Target, a TFR_dimer domain-containing protein from Rhabditida: MLTDYVRLMDGNLRKNGITTALGPEFYVKAMQHLSVALEEFGNAADRLQHYVGAIHSGEKGVTIRQLEQLNSRIQLLERAFISEQGIYPERSFYRHVVFAASEMNDYGGVTFALIMDPVQKWLQATSESERQHWLETVKLGFTRLQYAIESATLTIKFEYGY
Starting binder, a 73-residue minibinder: EEDREERIRERIRWWAAFFRRYREELSQFQDKPNLTLDELLEIAEYRARFLKYLRAFLDFLLEAFEEIFDEDQ

Predicted starting complex, target first:
């Protein structure tokens, strides 16, 4: 199932030369940073689930205000990764549709739109200047995804550390 | 081959529908004034489970991304 999904995405990416254009040094570092960021997010999410479980079992006391603050922080995280409207007709507000199954395409909003949309524009570019612009935009997409994951981690980490 | 592609599309639609349903279900609670402690805890538990699903989805996408780009090397 994961392998089948990867093969579908890979058919579009492998044939376009984007990996070569990005260069192995950039690609290796970007993927390493994403992997570390995701591991830290997973650790923070696990700690949060344990904390909420302790409240549920009665091992940890909580006030209504504390629960309201916790729910608000998680809601902010949700908004960073999921479109609140479900559909984004305005392209200029596309920055958080990484996880949205959007009208832009049935699969692209779920599959790293920050990176995949610039790749499509890179493929369609008709001048070297335009091609270079979109290549840099793809690189920025990797950085923006990393920051989104890291920001999500910080959002839920504050409920534990304080 | 086309059947396999359709199964992949169904999986992606499943995640999209899951996230949409999650938000729709939560909005029913957030529109209510004066939530009780028990209701707030129920919401927090549901949101904590969502973060585990979000992590699983991000793991899936990152692994898919690695296989696409790593195979080119």
């Amino acid at each position: 199932m994961l392998t089948d999904y990867v093969r579908l995405m890979d058919g579009n990416l492998r044939k376009n030369g984007i990996t070569t254009a990005l260069g192995p040094e950039f690609y290796v570092k970007a993927m390493q940073h994403l992997s570390v960021a995701l591991e830290e997010f997973g650790n923070a999410a696990d700690r949060l689930q344990h904390y909420v479980g302790a409240i549920h079992s009665g091992e940890k006391g909580v006030t209504i205000r504390q629960l309201e603050q916790l729910n608000s922080r998680i809601q902010l995280l949700e908004r960073a990764f999921i479109s609140e409207q479900g559909i984004y007709p305005e392209r200029s507000f596309y920055r958080h549709v990484v996880f949205a199954a959007s009208e832009m395409n049935d699969y692209g909003g779920v599959t790293f739109a920050l990176i995949m949309d610039p790749v499509q524009k890179w493929l369609q570019a008709t001048s070297e200047s335009e091609r270079q612009h979109w290549l840099e935009t793809v690189k920025l997409g990797f950085t923006r995804l990393q920051y989104a994951i890291e920001s999500a981690t910080l959002t839920i980490k504050f409920e534990y550390g304080y | 081959e086309e059947d396999r592609e359709e199964r992949i599309r169904e999986r992606i639609r499943w995640w999209a529908a899951f996230f949409r349903r999650y938000r729709e279900e939560l909005s029913q609670f957030q529109d209510k004034p004066n939530l009780t402690l028990d209701e707030l805890l129920e919401i927090a538990e549901y949101r904590a489970r969502f973060l585990k699903y979000l992590r699983a989805f991000l793991d899936f996408l990152l692994e898919a991304f690695e296989e696409i780009f790593d195979e080119d090397q």
Every structure and every verdict below is computed: a change is judged by how the interface looks in predicted models, not by a binding measurement.

In the first trial, two substitutions on the starting design are Ile8Tyr, in helix 1, and Ala44Thr, in helix 2. How does the pair compare with the running best, which for now is that starting design?

Prediction: It ranks about the same, so the starting design stays the running best. Ile8 has no steady target contact, while Tyr8 packs on the target's Met9. Ala44 packs on the target's Val52, and Thr44 adds Leu67 and Leu70. However, the backbone hydrogen bonds of binder residues 40 and 44 to the target's Asn71 disappear. These gains and losses may roughly cancel.

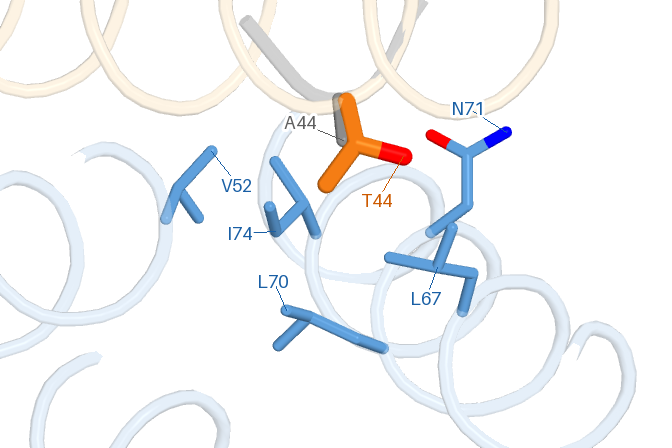
Close-up of Ala44Thr, with the old side chain in gray, the new one in orange and the target's Val52, Leu67, Leu70, Asn71 and Ile74 in blue. The close-ups each come from a single predicted structure, whose polar contacts are dashed; a bond that most other predictions lack is treated as absent in the text.

What happens when Arg23Lys in helix 1, Arg55His in helix 2 and Asp72Glu in the C-terminal loop are made together?

Prediction: The trio is computed to be neutral, and the running best does not change. Arg23 packs on the target's Ile82 and Glu84; Lys23 has only a faint contact with Ile87. His55 keeps Arg55's packing on the target's Phe41 and Gly42 and adds a hydrogen bond to the backbone of Leu38. Glu72 newly reaches Leu13, Arg14 and Thr19. The binder also shifts in the model, so no single swap explains the tie.

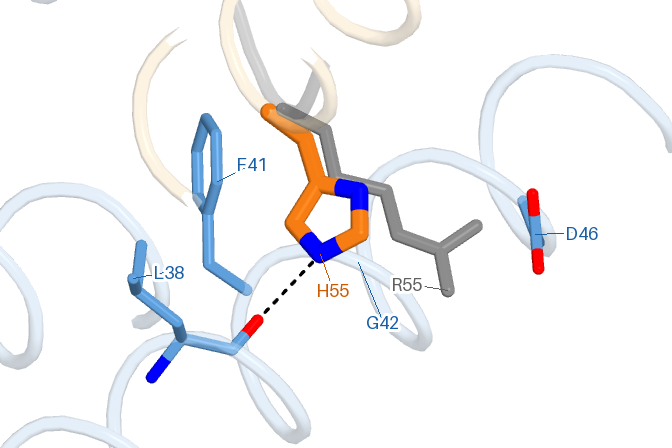
Close-up of Arg55His, with the target's Leu38, Phe41, Gly42 and Asp46.

Three substitutions in helix 2 come next: Glu45Ile, Phe65Ala and Phe69Ala. Do they help or hurt?

Prediction: They are expected to hurt, and they are not kept. Phe65 packs on the target's Met31, Phe112 and Ile115, and Phe69 on Ile18, Tyr27 and Phe142; neither alanine holds a steady contact. Ile45 still touches His56 but loses Glu45's hydrogen bond to it. The likely reason is the loss of two large aromatic side chains from a greasy surface, though the trial cannot separate the three changes.

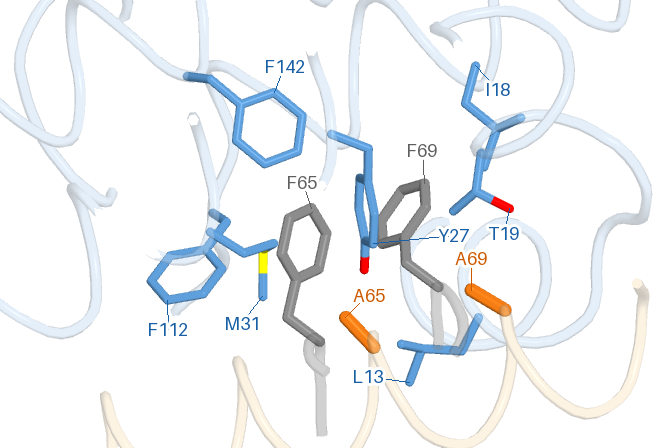
Close-up of Phe69Ala and Phe65Ala, with the target's Leu13, Ile18, Thr19, Tyr27, Met31, Phe112 and Phe142.

Suppose the changes swap one greasy side chain for another: Ile8Val and Ile12Leu in helix 1, Phe65Leu in helix 2. Where does this trial land?

Prediction: Predicted binding is essentially unchanged, and the running best stands. Leu65 keeps all three of Phe65's contacts, with the target's Met31, Phe112 and Ile115. Val8 gains Tyr5 and Leu8 of the target, whereas Leu12 loses Ile12's packing on Tyr5. Leucine is probably large and greasy enough to serve at position 65.

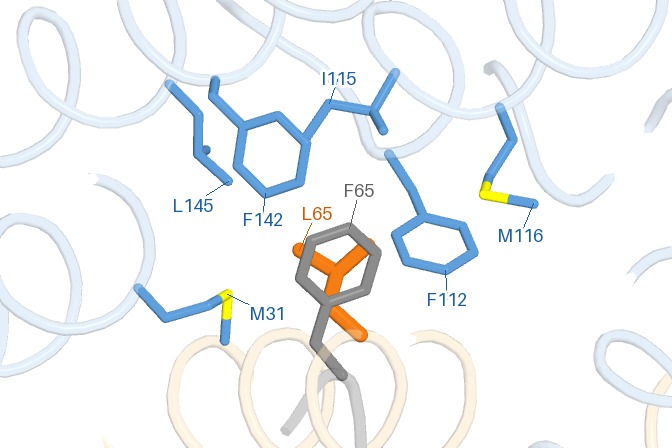
Close-up of Phe65Leu, with the target's Met31, Phe112, Ile115, Met116, Phe142 and Leu145.

Can the interface take polar or charged side chains at two greasy positions, with Ile12Ser in helix 1 and Ala44Lys in helix 2?

Prediction: The pair ranks far worse and is dropped. Ile12 packs on the target's Tyr5, and Ala44 sits against Val52 while its backbone hydrogen-bonds to Asn71. With both substitutions the model no longer places the binder reliably, so there are no new contacts to read. A long charged lysine beside Val52 is a plausible cause, but the serine is not ruled out.

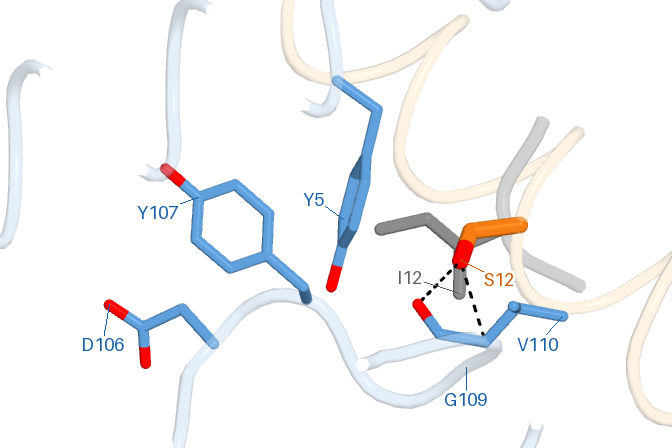
Close-up of Ile12Ser, with the target's Tyr5, Asp106, Tyr107, Gly109 and Val110.

What of Lys52Ser, Phe57Asp and Leu61Ala, all in helix 2?

Prediction: The predicted effect is negative, and the running best is kept. Lys52 forms a salt bridge with the target's Asp46 and a hydrogen bond to Gln49; Ser52 only brushes Gln49. Phe57 gives up Phe99, and Asp57 rests on Leu2 instead. Leu61 packs on Phe112, but Ala61 makes only slight contacts elsewhere. The pose moves too. Losing charge pairing and greasy bulk together probably matters, in unknown shares.

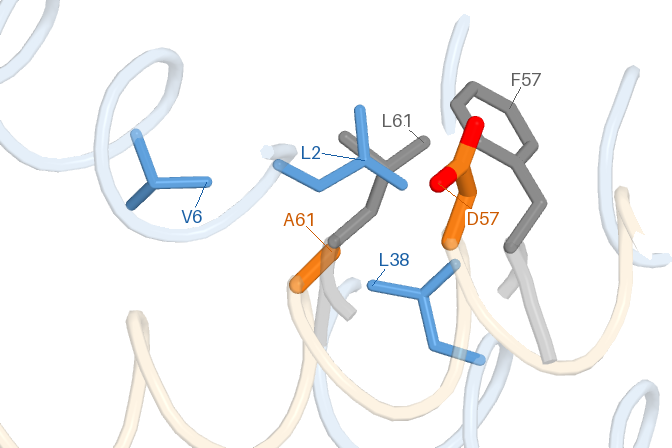
Close-up of Leu61Ala and Phe57Asp, the old binder laid onto the new pose, with the target's Leu2, Val6 and Leu38.

Next, Arg23Tyr in helix 1 is paired with Leu37Thr near the start of helix 2. Is this a gain?

Prediction: No, the pair ranks worse and is set aside. Tyr23 trades the target's Ile82 and Glu84 for Glu78. Thr37 only grazes Ile64 and Leu67, on which Leu37 packs firmly, and neighboring Leu41 loses Leu67 as well. Threonine, smaller and more polar than leucine, likely covers this greasy patch less well.

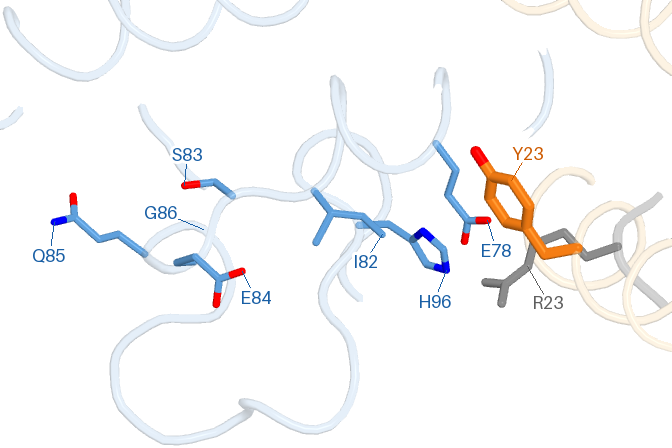
Close-up of Arg23Tyr, with the target's Glu78, Ile82, Ser83, Glu84, Gln85, Gly86 and His96.

Two asparagines enter helix 2 in the next trial, as Ala48Asn and Arg55Asn. What is the verdict?

Prediction: The double substitution is computed to be strongly unfavorable, and neither change is carried forward. Ala48 packs on the target's Gln49, and Arg55 on Phe41 and Gly42. The altered binder has no dependable modelled position, so its contacts cannot be compared. Asparagine is shorter than arginine and may cover Phe41 poorly, but the bulkier residue at 48 could equally be at fault.

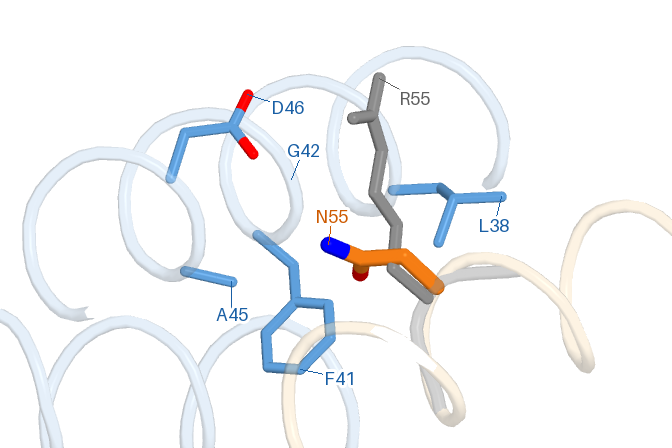
Close-up of Arg55Asn, the variant laid onto the earlier design's pose, with the target's Leu38, Phe41, Gly42, Ala45 and Asp46.

How do two aromatic side chains fare, Ile12Phe in helix 1 and Arg55Tyr in helix 2?

Prediction: The pair ranks better, and both substitutions carry forward in a new running best. Phe12 leaves the target's Tyr5 and packs on Met9 and Met104. Tyr55 keeps Arg55's contacts with Phe41 and Gly42 and adds Leu38. Broad aromatic rings probably suit these greasy surfaces, although the trial does not show which change matters more.

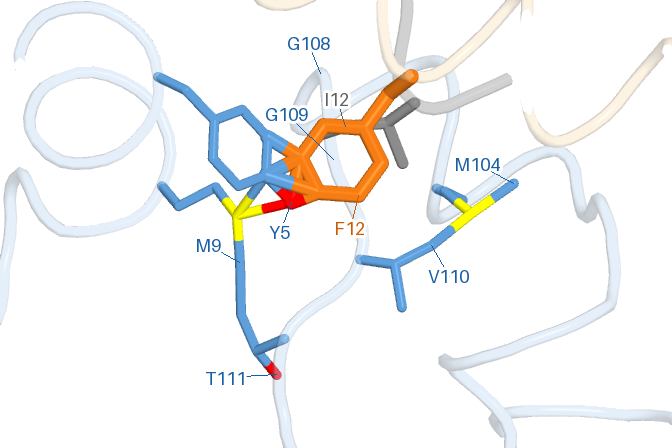
Close-up of Ile12Phe, with the target's Tyr5, Met9, Met104, Gly108, Gly109, Val110 and Thr111.

Onto that design go Glu5Phe in helix 1 and Ile43Glu and Asp59Ala in helix 2. Does the trio improve it?

Prediction: Yes, predicted binding is stronger, and all three join the running best. Glu5 has no steady contact, while Phe5 packs on the target's Asp10 and Arg14. Glu43 keeps Ile43's packing on Asn71 and adds a hydrogen bond. Ala59 merely grazes Leu38, where Asp59 packs, and Arg47 loses a hydrogen bond to Asn71's backbone. The new contacts at 5 and 43 plausibly outweigh these losses, but credit stays shared.

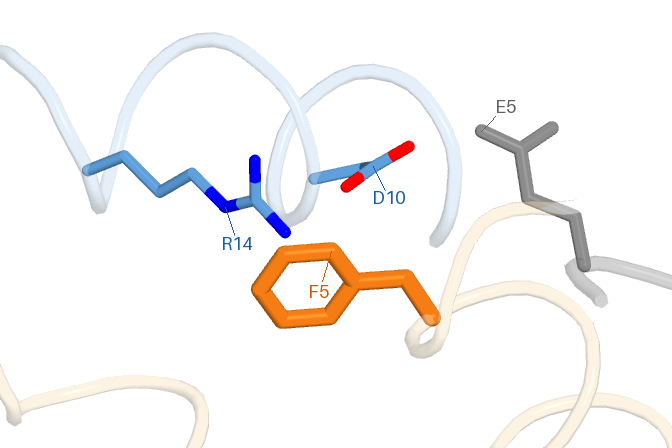
Close-up of Glu5Phe, the old binder laid onto the new pose, with the target's Asp10 and Arg14.

What if Phe57Leu in helix 2 is combined with Gln73Ser at the C-terminal end?

Prediction: Predicted binding is weaker, and the running best stays put. In the current design Phe57 packs on the target's Gly108, but Leu57 has no steady contact. Ser73 does little more than brush Arg14 and Lys15, and Leu62 loses Met31. The smaller, non-aromatic side chain at 57 probably fails to reach as far.

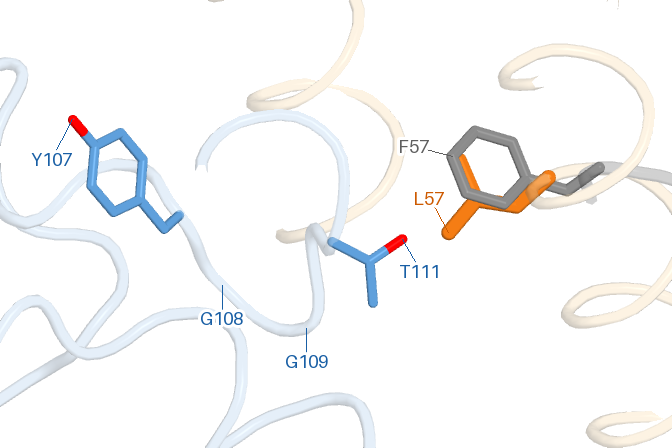
Close-up of Phe57Leu, with the target's Tyr107, Gly108, Gly109 and Thr111.

Here is a subtler trial: Leu62Ile in helix 2, with Asp72Asn in the loop after it. Does the ranking move?

Prediction: Hardly at all, and the running best is retained. Ile62 keeps the target's Leu34 and Leu38 but gives up Met31. Residue 72 has no steady contact either way. Isoleucine is as greasy as leucine and similar in size, which fits the small change.

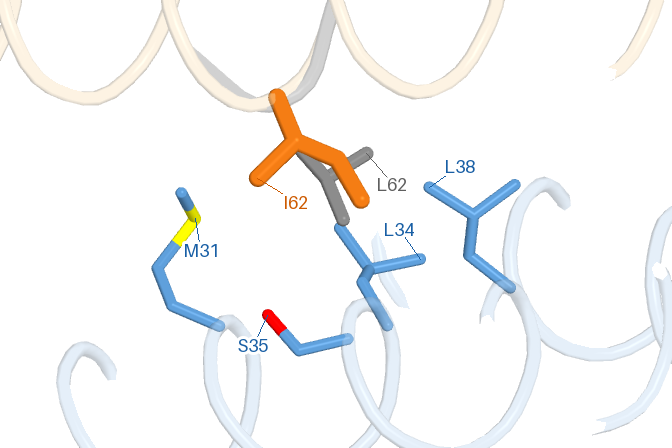
Close-up of Leu62Ile, with the target's Met31, Leu34, Ser35 and Leu38.

Now Arg9Ala in helix 1 joins Phe50Leu and Leu51Phe in helix 2. What is the combined effect?

Prediction: It is computed to be unfavorable, and the design goes back to the running best. Arg9 packs on the target's Val6 and forms a salt bridge with Asp10; Ala9 only skims Leu2 and Thr3. Leu50 has a weaker hold on Glu78 than Phe50. Phe51 actually keeps Leu51's contacts and adds Phe41 and Leu48, so more packing there does not rescue the trio. The lost salt bridge may contribute.

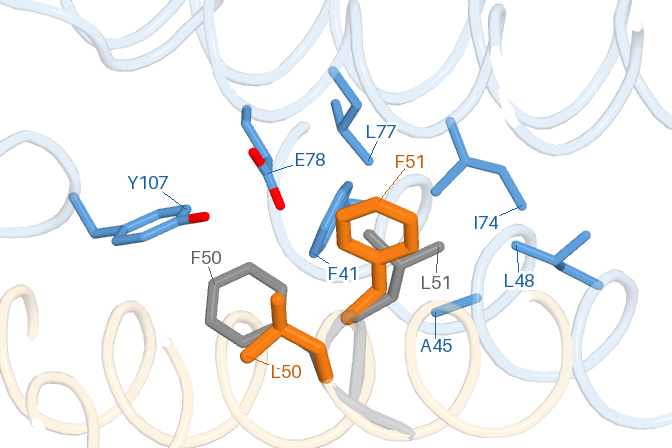
Close-up of Leu51Phe and Phe50Leu, with the target's Phe41, Ala45, Leu48, Ile74, Leu77, Glu78 and Tyr107.

Leu41Val, Glu43Lys and Leu58Met all fall in helix 2. Are they an improvement?

Prediction: They are not; the trio ranks worse and is discarded. Val41 swaps the target's Ile55 for Leu67 while keeping His56. Lys43 still packs on Asn71 but loses Glu43's hydrogen bond. Met58 keeps Leu38 and Ile149 and trades Phe81 for Phe41. The pose also shifts, and Phe12 loses Phe112. Contacts are both won and lost, so they do not clearly explain the result.

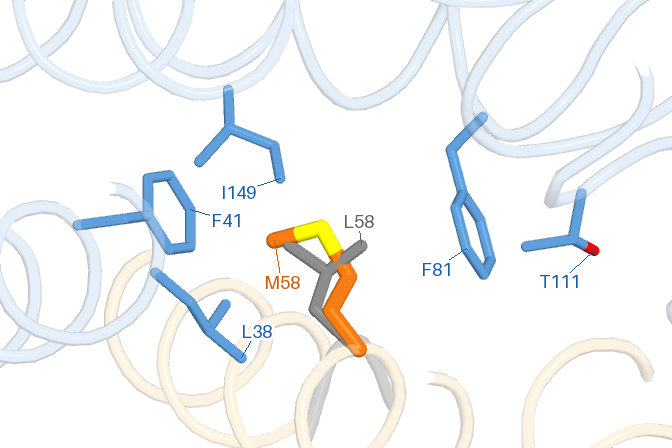
Close-up of Leu58Met, with the target's Leu38, Phe41, Phe81, Thr111 and Ile149.

Which way does the prediction go for Leu51Lys, Leu61Phe and Phe69Leu, again all in helix 2?

Prediction: Sharply down: predicted binding is much weaker, and nothing is kept. Leu51 packs on the target's Ile74, Leu77 and Ile156, Leu61 on Thr111 and Phe112, and Phe69 on a wide pocket that includes Tyr27 and Phe142. The model finds no trustworthy placement for the variant. A charged lysine among the greasy neighbors of residue 51 is a likely problem, but the other two swaps may share the blame.

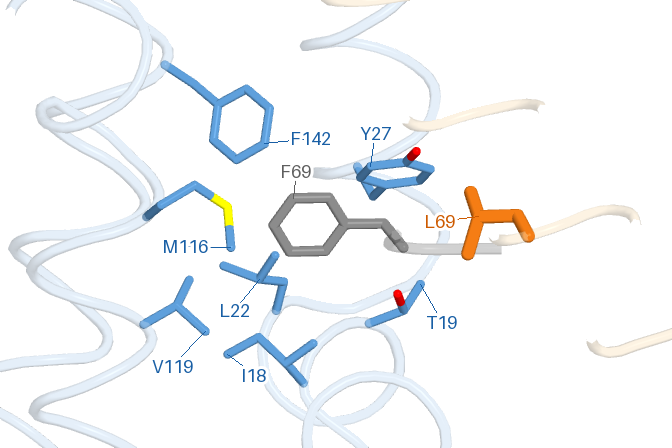
Close-up of Phe69Leu, the variant laid onto the earlier design's pose, with the target's Ile18, Thr19, Leu22, Tyr27, Met116, Val119 and Phe142.

In helix 1, two neighbors both become valine: Phe19Val and Arg20Val. Does it matter?

Prediction: Little difference is expected, and the running best remains. Phe19 packs on the target's Tyr107, whereas Val19 packs on Ile82. Residue 20 has no steady target contact before or after. One greasy contact replaces another, which may be why the ranking holds.

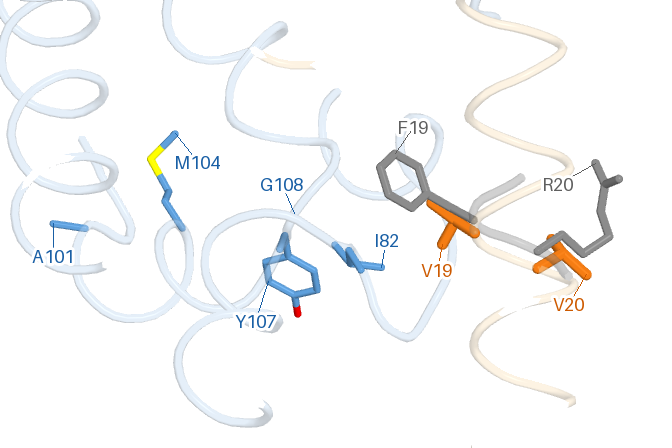
Close-up of Phe19Val and Arg20Val, with the target's Ile82, Ala101, Met104, Tyr107 and Gly108.

How does the design respond to Ala16Lys in helix 1 with Glu71Ala and Gln73Arg in the C-terminal loop?

Prediction: The trio is computed to be neutral, so the running best is unchanged. Ala16 hardly meets the target's Asn105, while Lys16 packs on Leu2. Residue 71 makes no steady contact in either form, and Arg73 only skims Thr19 and Pro24. Nearby Asp72 gains hydrogen bonds to Thr19 and the backbone of Asn16, but Phe19 loses Tyr107. These positions seem to lie at the interface's edge.

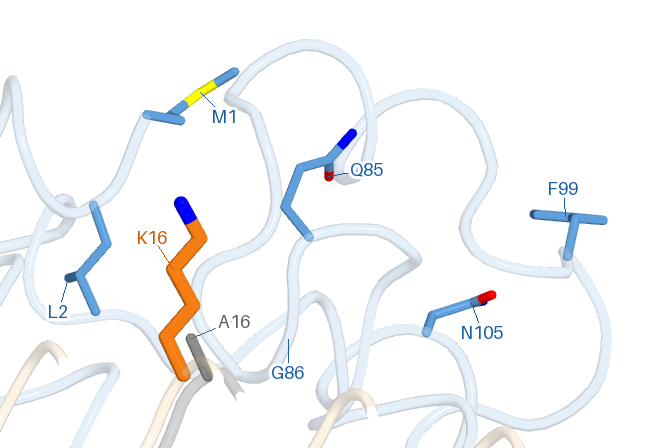
Close-up of Ala16Lys, with the target's Met1, Leu2, Gln85, Gly86, Phe99 and Asn105.

Arg9Gln in helix 1 is tried with Ala48Pro in the middle of helix 2. What follows?

Prediction: The pair is expected to hurt badly, and the running best is kept. Arg9 has its salt bridge with the target's Asp10, and Ala48 packs on Gln49. No reliable pose survives the two changes. Proline commonly disrupts the middle of a helix, which makes it the likelier culprit, while neutral glutamine cannot replace arginine's charge.

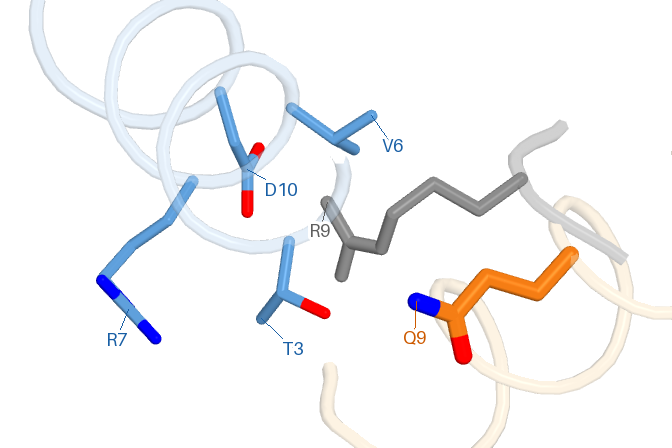
Close-up of Arg9Gln, the variant laid onto the earlier design's pose, with the target's Thr3, Val6, Arg7 and Asp10.

The last trial combines Arg20Glu in helix 1 with Phe57Leu and Ile68Phe in helix 2. Does it displace the running best?

Prediction: It does not; the trio ranks worse. Leu57 again lacks the steady contact that Phe57 makes with the target's Gly108. Phe68 keeps Met9 and Met116 and gains Val119, but loses Leu13 and Phe112. Residue 20 touches nothing steadily in either form. The pose shifts, so the loss at 57 is only a probable part of the cause.

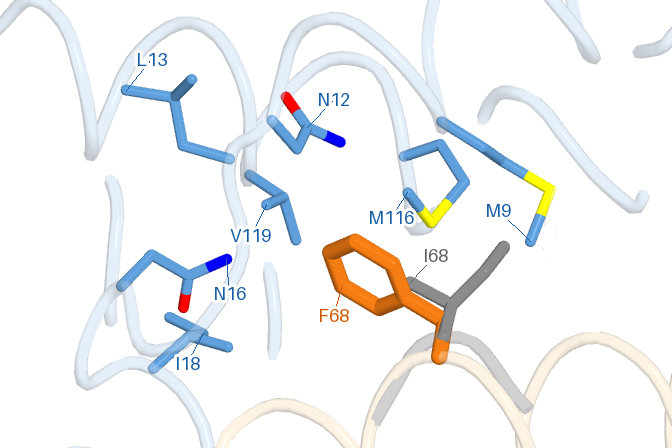
Close-up of Ile68Phe, with the target's Met9, Asn12, Leu13, Asn16, Ile18, Met116 and Val119.

The overall best is therefore the starting design plus Ile12Phe, Arg55Tyr, Glu5Phe, Ile43Glu and Asp59Ala, and it ranks far better than the start: EEDRFERIRERFRWWAAFFRRYREELSQFQDKPNLTLDELLEEAEYRARFLKYLYAFLAFLLEAFEEIFDEDQ

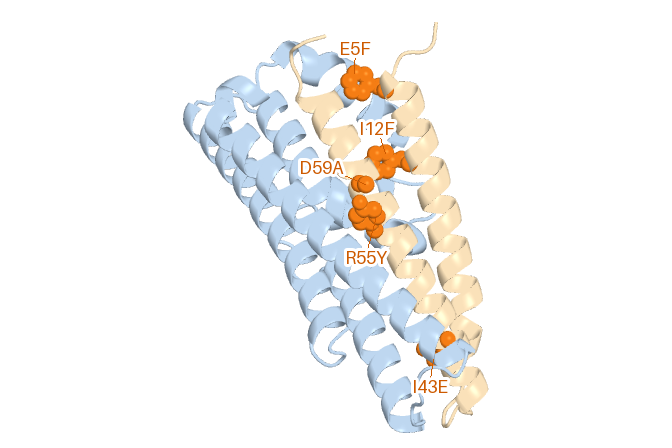
The whole final complex, with the target in pale blue, the binder in pale orange and the side chains that differ from the start as orange spheres.

What, then, does this target want from a binder? The predictions favor a long greasy face on helix 2, where Leu37, Leu40, Leu41, Leu51, Leu54, Leu58, Leu61, Leu62, Phe65, Ile68 and Phe69 meet mostly greasy target residues. Similar side chains can be exchanged at 62 and 65, but Ala65 appears in a losing trio. Phe57 looks worth keeping, since every trial that replaces it ranks worse, always alongside other changes. Aromatic residues at 5, 12 and 55 belong to the winning combinations, on surfaces formed by helix 1 and the middle of helix 2.

Around that face, the predictions favor matched polar partners: Arg9 with the target's Asp10, Glu43 with Asn71, Arg47 with Glu78, and Lys52 with Asp46. Trials that remove the partner at 9, 43 or 52 all rank worse, though never in isolation; Arg47 is not tested.

The changes to avoid are lysine at 44 or 51, and asparagine or proline at 48, because each appears in a trial with a severe predicted loss. Small Thr44 is tolerated. Positions 16, 19, 71 and 73 look more forgiving, and are reasonable places to vary when the central contacts must stay intact.